# Side-chain replacements in a minibinder against a helix-turn-helix regulator

The starting design is an 86-residue minibinder that lays two helices against a helix-turn-helix transcriptional regulator from the Bacteroidota/Chlorobiota group. All structures and binding outcomes described here come from computation, not from measurement.

Target sequence: MATDTIYPTGPIENFIHQVTALQQFRKKHERRFEELTEREKEILSLIADGMNNPSIADDLDISRATVQNHRARVRDKLNINSQTGYIKYALAYDLIEF

Starting design: SDDDEEGKTLEEKIEEIKEKAEAAVVQLISMLEAIIEFMRANGNPDKDEIRKLIKDFMKLAMLIKAELLEEMEKLDEILKELEEDD

Co-folded model of the target and the binder:
């Protein structure tokens, strides 16, 4: 015997649609995301957390030039043009914990 | 190069930013209302489902915040253009 969950229409429908869009984004871009190295995933996560390049360099104990090189490779591999793009990838692939 | 093309007045640019800010606030409130309505429609809702809805809300809210910050950058550009006319 199963209890059916009730999802009221209106606000919940729009909410579910937006969650589904993020899940579809993950599925669509999985191959590109898996081309990132582990260091590049770390860089992506720190960018999405709002850290600037000097802070990332200090956190990872690498030069700012190396951070910029990693950032450029992430940008090119994922075709990102904005901070929102970095955050969207990080959220879709669970790089940000709540 | 998109919604900031030639021909838009300063007022139209600010109106577009206002409309996006209003949409962002409405969207955040609507998602919280959806969680509340889910709980009311299910007299004893599963705590795991509530936890998932809250985490999904936090993800989407983070995206909305990022988009609003991009809109604030457009205001910074407007301020720079106004100062250049001085």
């Amino acid at each position: 015997m199963a209890t059916d969950t009730i999802y009221p229409t209106g606000p919940i429908e729009n909410f579910i649609h937006q969650v589904t869009a993020l899940q579809q984004f993950r599925k669509k871009h999985e191959r590109r995301f898996e081309e990132l190295t582990e260091r590049e995933k770390e860089i992506l996560s720190l960018i999405a957390d709002g850290m600037n390049n000097p802070s990332i360099a200090d956190d990872l104990d690498i030069s700012r030039a190396t951070v910029q090189n990693h950032r450029a490779r992430v940008r090119d591999k994922l075709n990102i043009n904005s901070q929102t793009g970095y955050i969207k990838y990080a959220l879709a692939y669970d790089l940000i914990e709540f | 190069s998109d919604d900031d093309e030639e021909g838009k007045t300063l007022e139209e640019k600010i109106e577009e930013i206002k409309e996006k800010a209003e949409a962002a606030v409405v969207q955040l409130i609507s998602m919280l209302e959806a969680i509340i309505e889910f709980m009311r429609a299910n007299g004893n809702p599963d705590k795991d489902e509530i936890r998932k809805l809250i985490k999904d809300f936090m993800k989407l809210a983070m995206l909305i915040k990022a988009e609003l910050l991009e809109e604030m950058e457009k205001l910074d550009e407007i301020l720079k253009e106004l100062e250049e006319d001085d």

Residues belong to the binder unless labelled as the target's. On helix 1, M31, A34 and I35 gather around target F15, Q27 hydrogen-bonds to target Q18, and F38, A41 and N42 meet the target's N-terminal stretch. On helix 2, D56 and L60 also touch target F15, while M58, K59, M62 and L63 cover a patch formed by target I87, L91, I96 and F98. K59 makes a salt bridge with target D94, and E70 hydrogen-bonds to target S82 and T84.

Each design is made from, and compared with, the parent sequence, meaning the best one so far.

## 1. Q27->T, E37->H and K59->Y

According to the model, these replacements likely diminish binding greatly. No reliable pose emerges. In the parent, Q27 bonds to target Q18, E37 skirts target P11, and K59 pairs with target D94. Tyrosine cannot form that salt bridge and threonine has less reach than glutamine, but their shares of the loss cannot be separated.

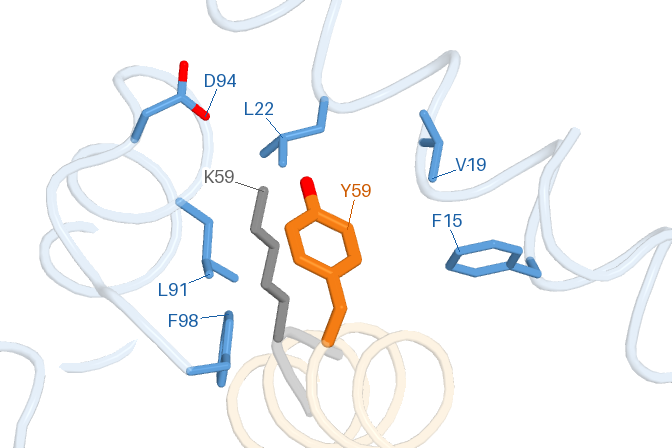
K59->Y near target L91, D94 and F98, with the old side chain gray, the new one orange and target residues blue. In every panel, a dashed line is a polar contact in that particular model; the discussion ignores those that don't recur across predictions.

## 2. K59->R

K59->R likely disfavors complex formation. Arginine keeps both the salt bridge to target D94 and the contacts with target L91 and F98, so the contacts do not explain the decline. Its broader head may fit less comfortably than lysine's.

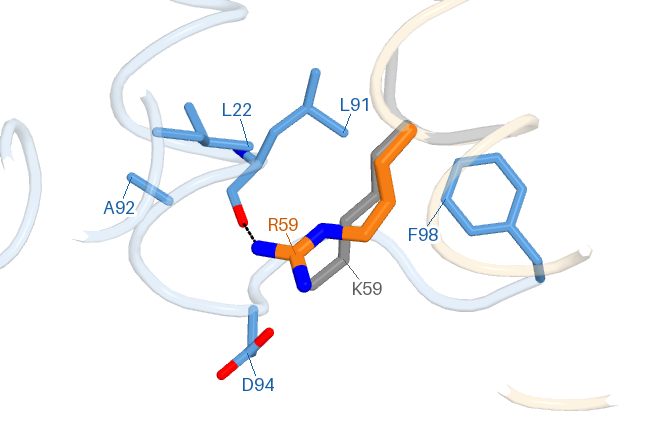
K59->R with target L22, L91, D94 and F98.

## 3. E49->A, K59->N and E70->D

This combination is expected to weaken binding severely. The model cannot place the binder with confidence. E49 only grazes target Y7, whereas asparagine lacks the charge and length of K59, and aspartate may fall short of target S82 and T84. Either of the latter two changes could be responsible.

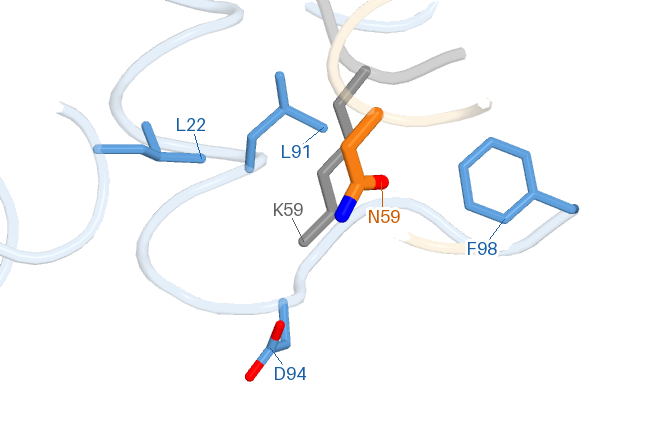
K59->N with target L22, L91, D94 and F98.

## 4. K55->G

The predicted effect of K55->G on binding is strongly unfavorable. No dependable pose remains, although K55 only brushes target F98. Glycine's flexibility may destabilize helix 2 just ahead of its main contact residues.

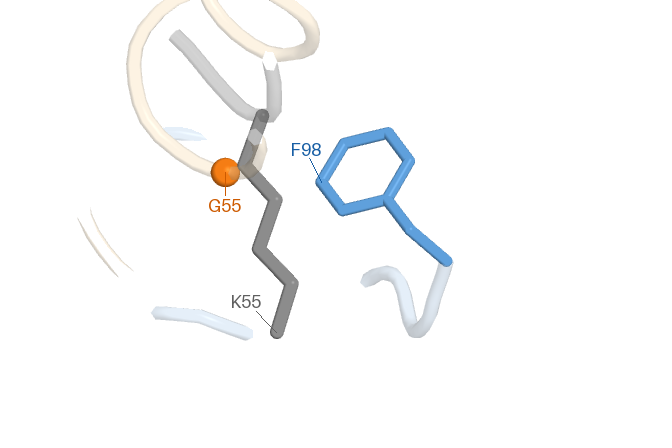
K55->G beside target F98.

## 5. M58->L

From what the model says, M58->L likely has little effect on binding. Leucine rests against target F98 as methionine does, suggesting that either nonpolar chain serves. The parent is retained.

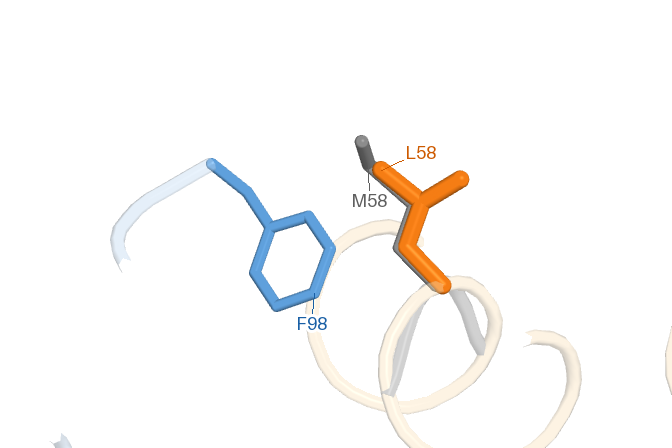
M58->L beside target F98.

## 6. Q27->Y, S30->F and E70->S

These replacements likely disfavor complex formation strongly. The binder's placement becomes uncertain. Large rings replace Q27, the partner of target Q18, and the small S30 near target P11, and may crowd that surface. Serine probably also lacks the reach for E70's hydrogen bonds. No single cause is isolated.

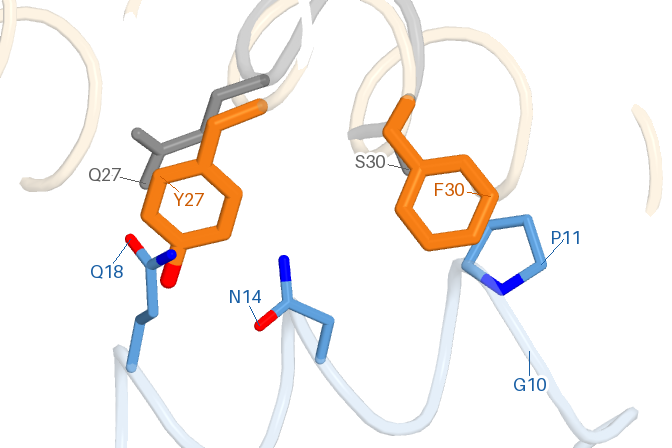
S30->F and Q27->Y laid onto the parent's pose, with target P11, N14 and Q18.

## 7. F57->D

F57->D is expected to weaken binding sharply. The model finds no convincing complex. Since F57 has only marginal contact with target F15, the ring may matter mainly for the binder's own core, where a charged aspartate would be costly.

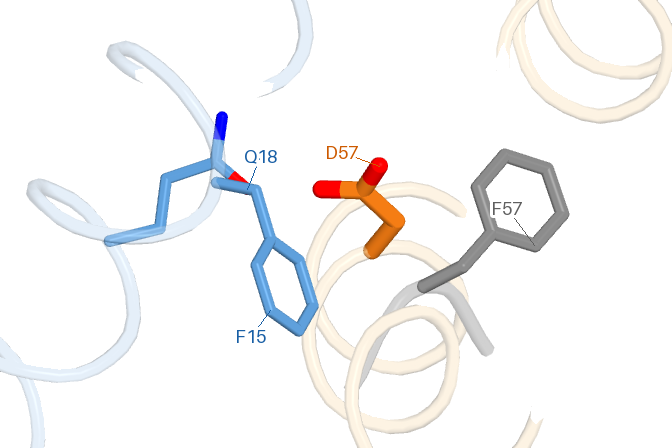
F57->D near target F15 and Q18.

## 8. A34->G

The predicted effect of A34->G on binding is roughly null. Alanine nestles against target P11, I12 and F15, while glycine only grazes the first two. Q27 gains packing against target Q18, which may compensate. The parent stays.

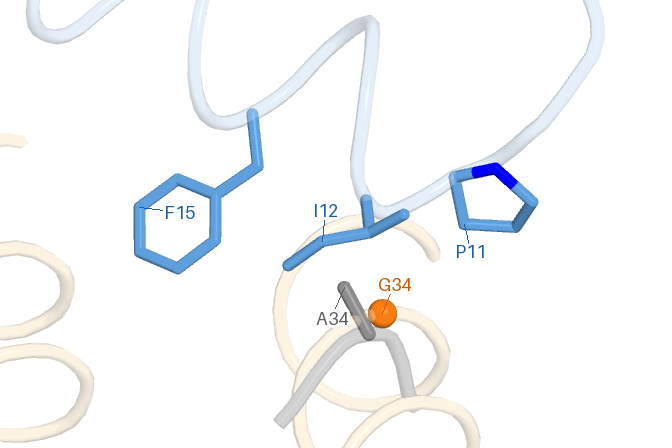
A34->G with target P11, I12 and F15.

## 9. E37->L, K55->A and E67->D

The model indicates that this set likely changes binding little. L37 sits more closely against target P11 and I12 than glutamate does, and K59 gains contact with target L22, but E70 loses its bond to the backbone of target T84. A55 and D67 remain peripheral. Tolerance of helix-favoring alanine at 55 supports a backbone explanation for design 4. The set is not carried forward.

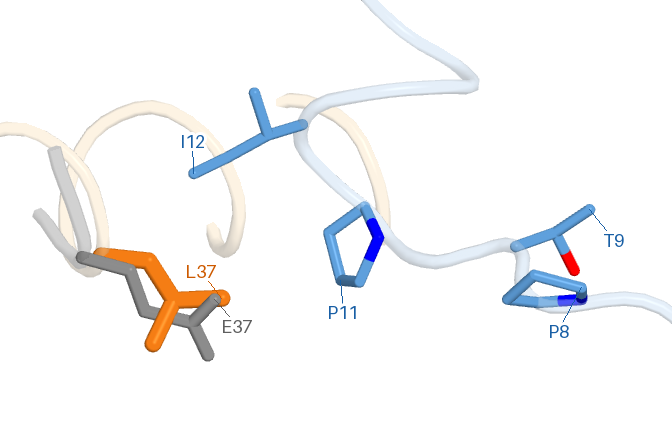
E37->L with target P8, T9, P11 and I12.

## 10. L60->D, L63->G and E67->P

Together these replacements likely disfavor complex formation heavily. No trustworthy pose is found. In the parent, L60 lies against target F15 and Q18, L63 against target I87, K88 and L91, and E67 lightly against target T84. Both leucine surfaces disappear, and glycine and proline may also disrupt helix 2.

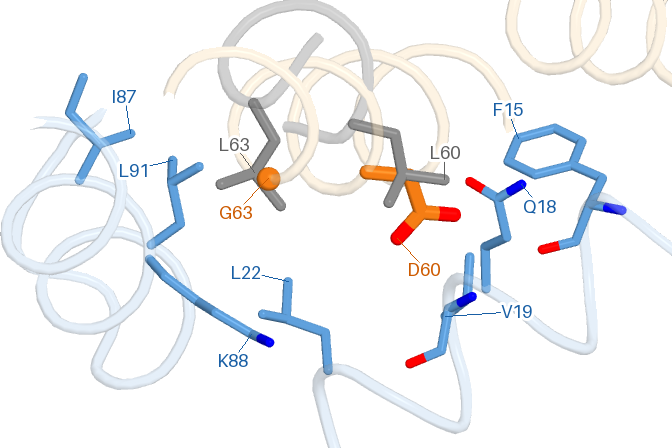
L63->G and L60->D laid onto the parent's pose, with target F15, Q18, I87, K88 and L91.

## 11. L63->K

L63->K is expected to weaken binding drastically. The complex is no longer modelled with confidence. Lysine would bring a positive charge between nonpolar target I87 and L91 and next to target K88, so the site appears to need a hydrophobic side chain.

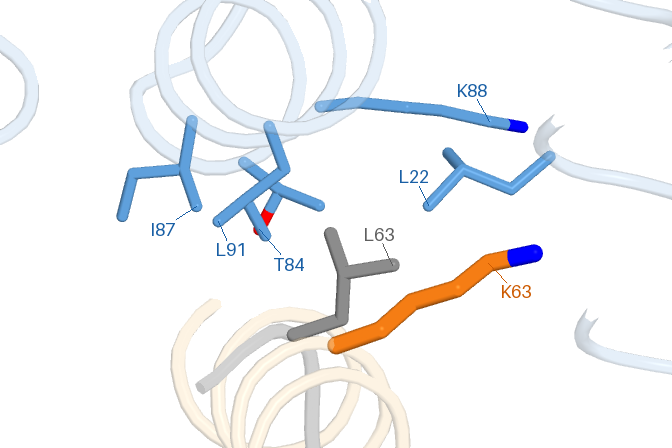
L63->K laid onto the parent's pose, with target I87, K88 and L91.

## 12. L60->A, E67->Q and E70->D

The predicted effect of this trio on binding is highly unfavorable. It yields no settled pose. Alanine offers target F15 and Q18 less surface than leucine, and aspartate shortens the link to target S82 and T84, while E67 has little contact to lose. Every design altering L60 or E70 fares badly, but none alters either alone.

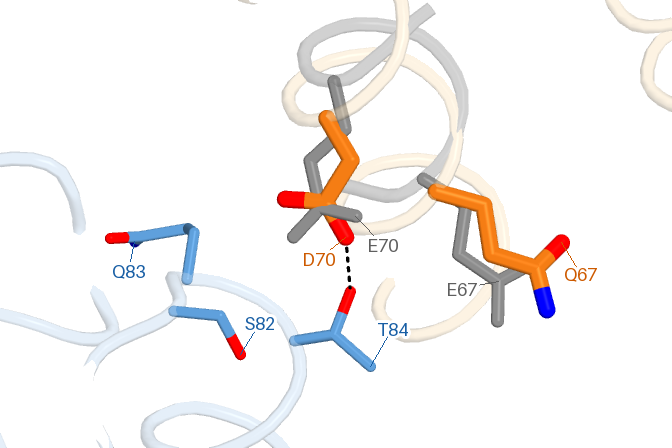
E70->D and E67->Q with target S82, Q83 and T84.

## 13. Q27->N

From what the model says, Q27->N likely enhances binding. Asparagine keeps the hydrogen bond to target Q18, so no new contact accounts for the gain. A shorter amide may make the same bond while giving up less flexibility. This design becomes the parent sequence.

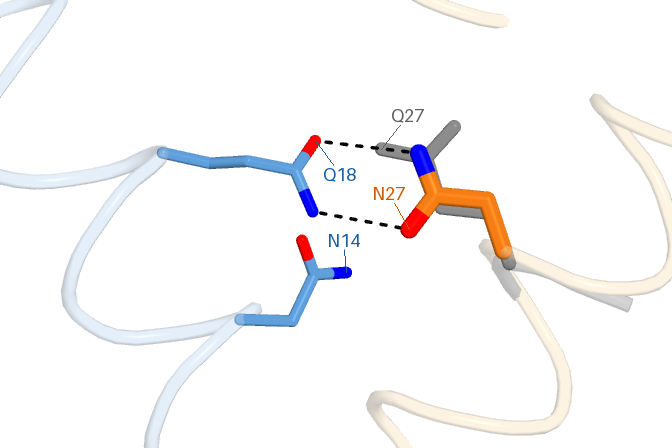
Q27->N with target N14 and Q18.

## 14. M31->L, I35->L and M58->K

This combination likely favors complex formation. L31 maintains contact with target F15, L35 eases away from it, and K58 still lies against target F98, presumably through its aliphatic stem. Elsewhere, N27 and S30 gain hydrogen bonds to target N14, F57 closes onto target F15, and M62 loses contact with target I87. The helices may seat better overall, though no one replacement can be credited. All three join N27 in the parent sequence.

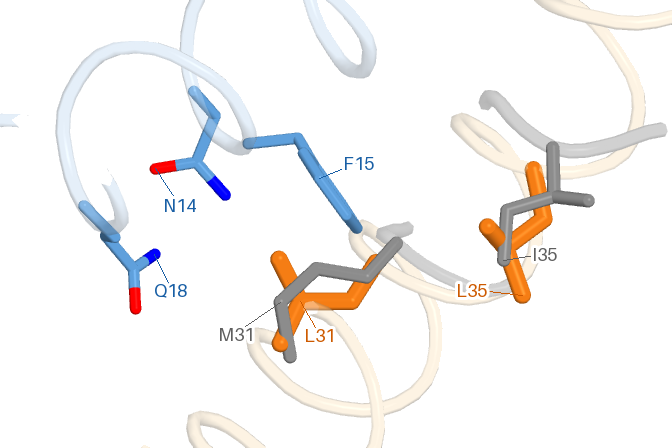
M31->L and I35->L with target N14, F15 and Q18.

## 15. D2->L, A34->G and D56->Q

These replacements are expected to weaken binding. Loop position 2 has no lasting target contact either way, and Q56 touches target F15 and V19 as aspartate does. G34 again loses target F15 and loosens from target P11 and I12. Because A34->G alone is tolerated in the earlier parent, the cost may come from the other replacements or the new context.

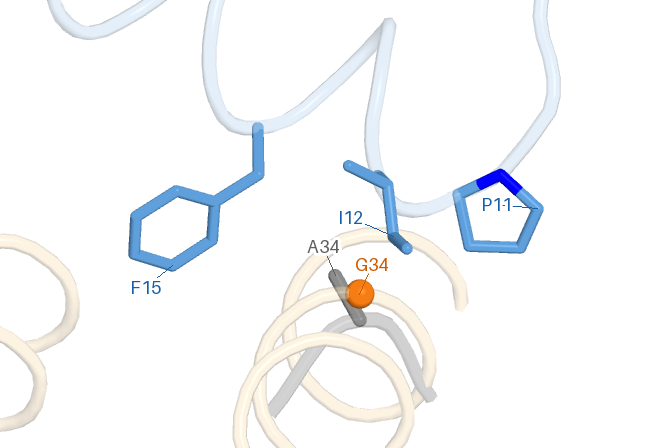
A34->G with target P11, I12 and F15.

## 16. K59->P

The predicted effect of K59->P on binding is strongly unfavorable. No credible pose survives. Lysine spans target L22, L91 and F98 and pairs with target D94. Proline lacks both the reach and the charge, and probably distorts helix 2.

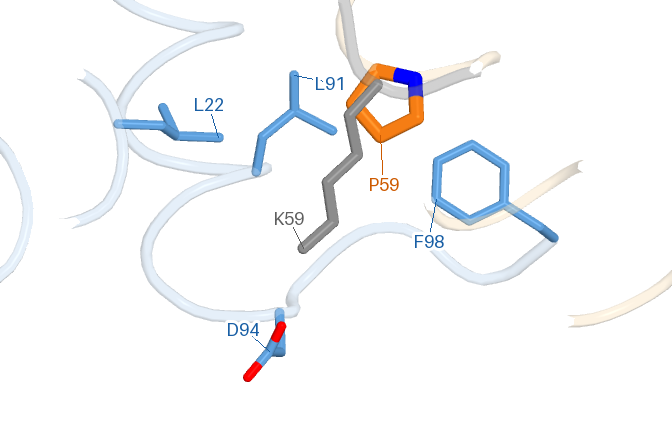
K59->P with target L22, L91, D94 and F98.

## 17. K13->Q

The model suggests that K13->Q likely leaves binding about the same. Neither side chain makes persistent contact with the target from this part of helix 1. The parent is kept.

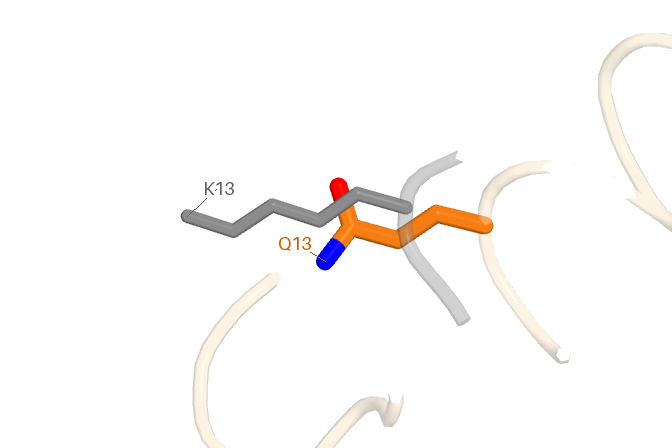
K13->Q, with no target residue near enough to be drawn.

## What the predictions favor

The best sequence is design 14, carrying Q27->N, M31->L, I35->L and M58->K. Its interface is modelled with confidence, and it is predicted to bind far better than the starting design.

Final design: SDDDEEGKTLEEKIEEIKEKAEAAVVNLISLLEALIEFMRANGNPDKDEIRKLIKDFKKLAMLIKAELLEEMEKLDEILKELEEDD

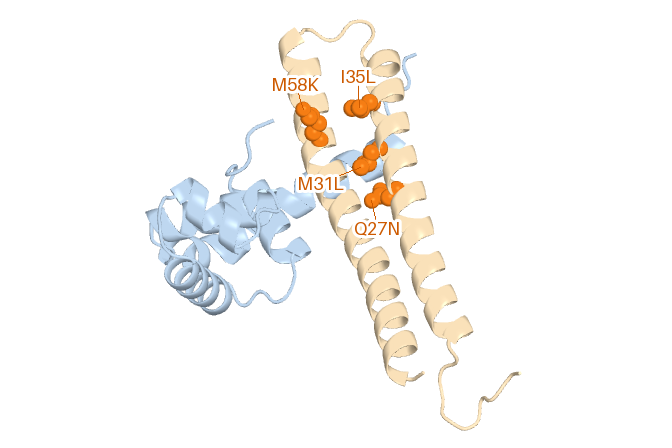
The final complex, with the target pale blue, the binder pale orange and side chains differing from the start as orange spheres.

The predictions favor a largely nonpolar interface with polar edges. Target F15 is surrounded by L31, A34, L53, D56 and F57, while the patch around target L91 and F98 takes K59, M62 and L63. The clearest preferences are for an aromatic or similarly hydrophobic residue at 57, a hydrophobic one at 63, and lysine at 59, whose stem meets nonpolar surface while its charge reaches target D94. Position 58 accepts methionine, leucine or lysine.

At the edges, the model favors small polar residues, N27 and S30, facing target N14 and Q18. L60 against target Q18 and E70 bonding to target T84 also appear worth keeping, although that evidence comes only from combined replacements. The predictions argue against charge at 57 or 63, even arginine at 59, glycine or proline in the contacting stretch of helix 2 and, less certainly, bulky rings at 27 and 30.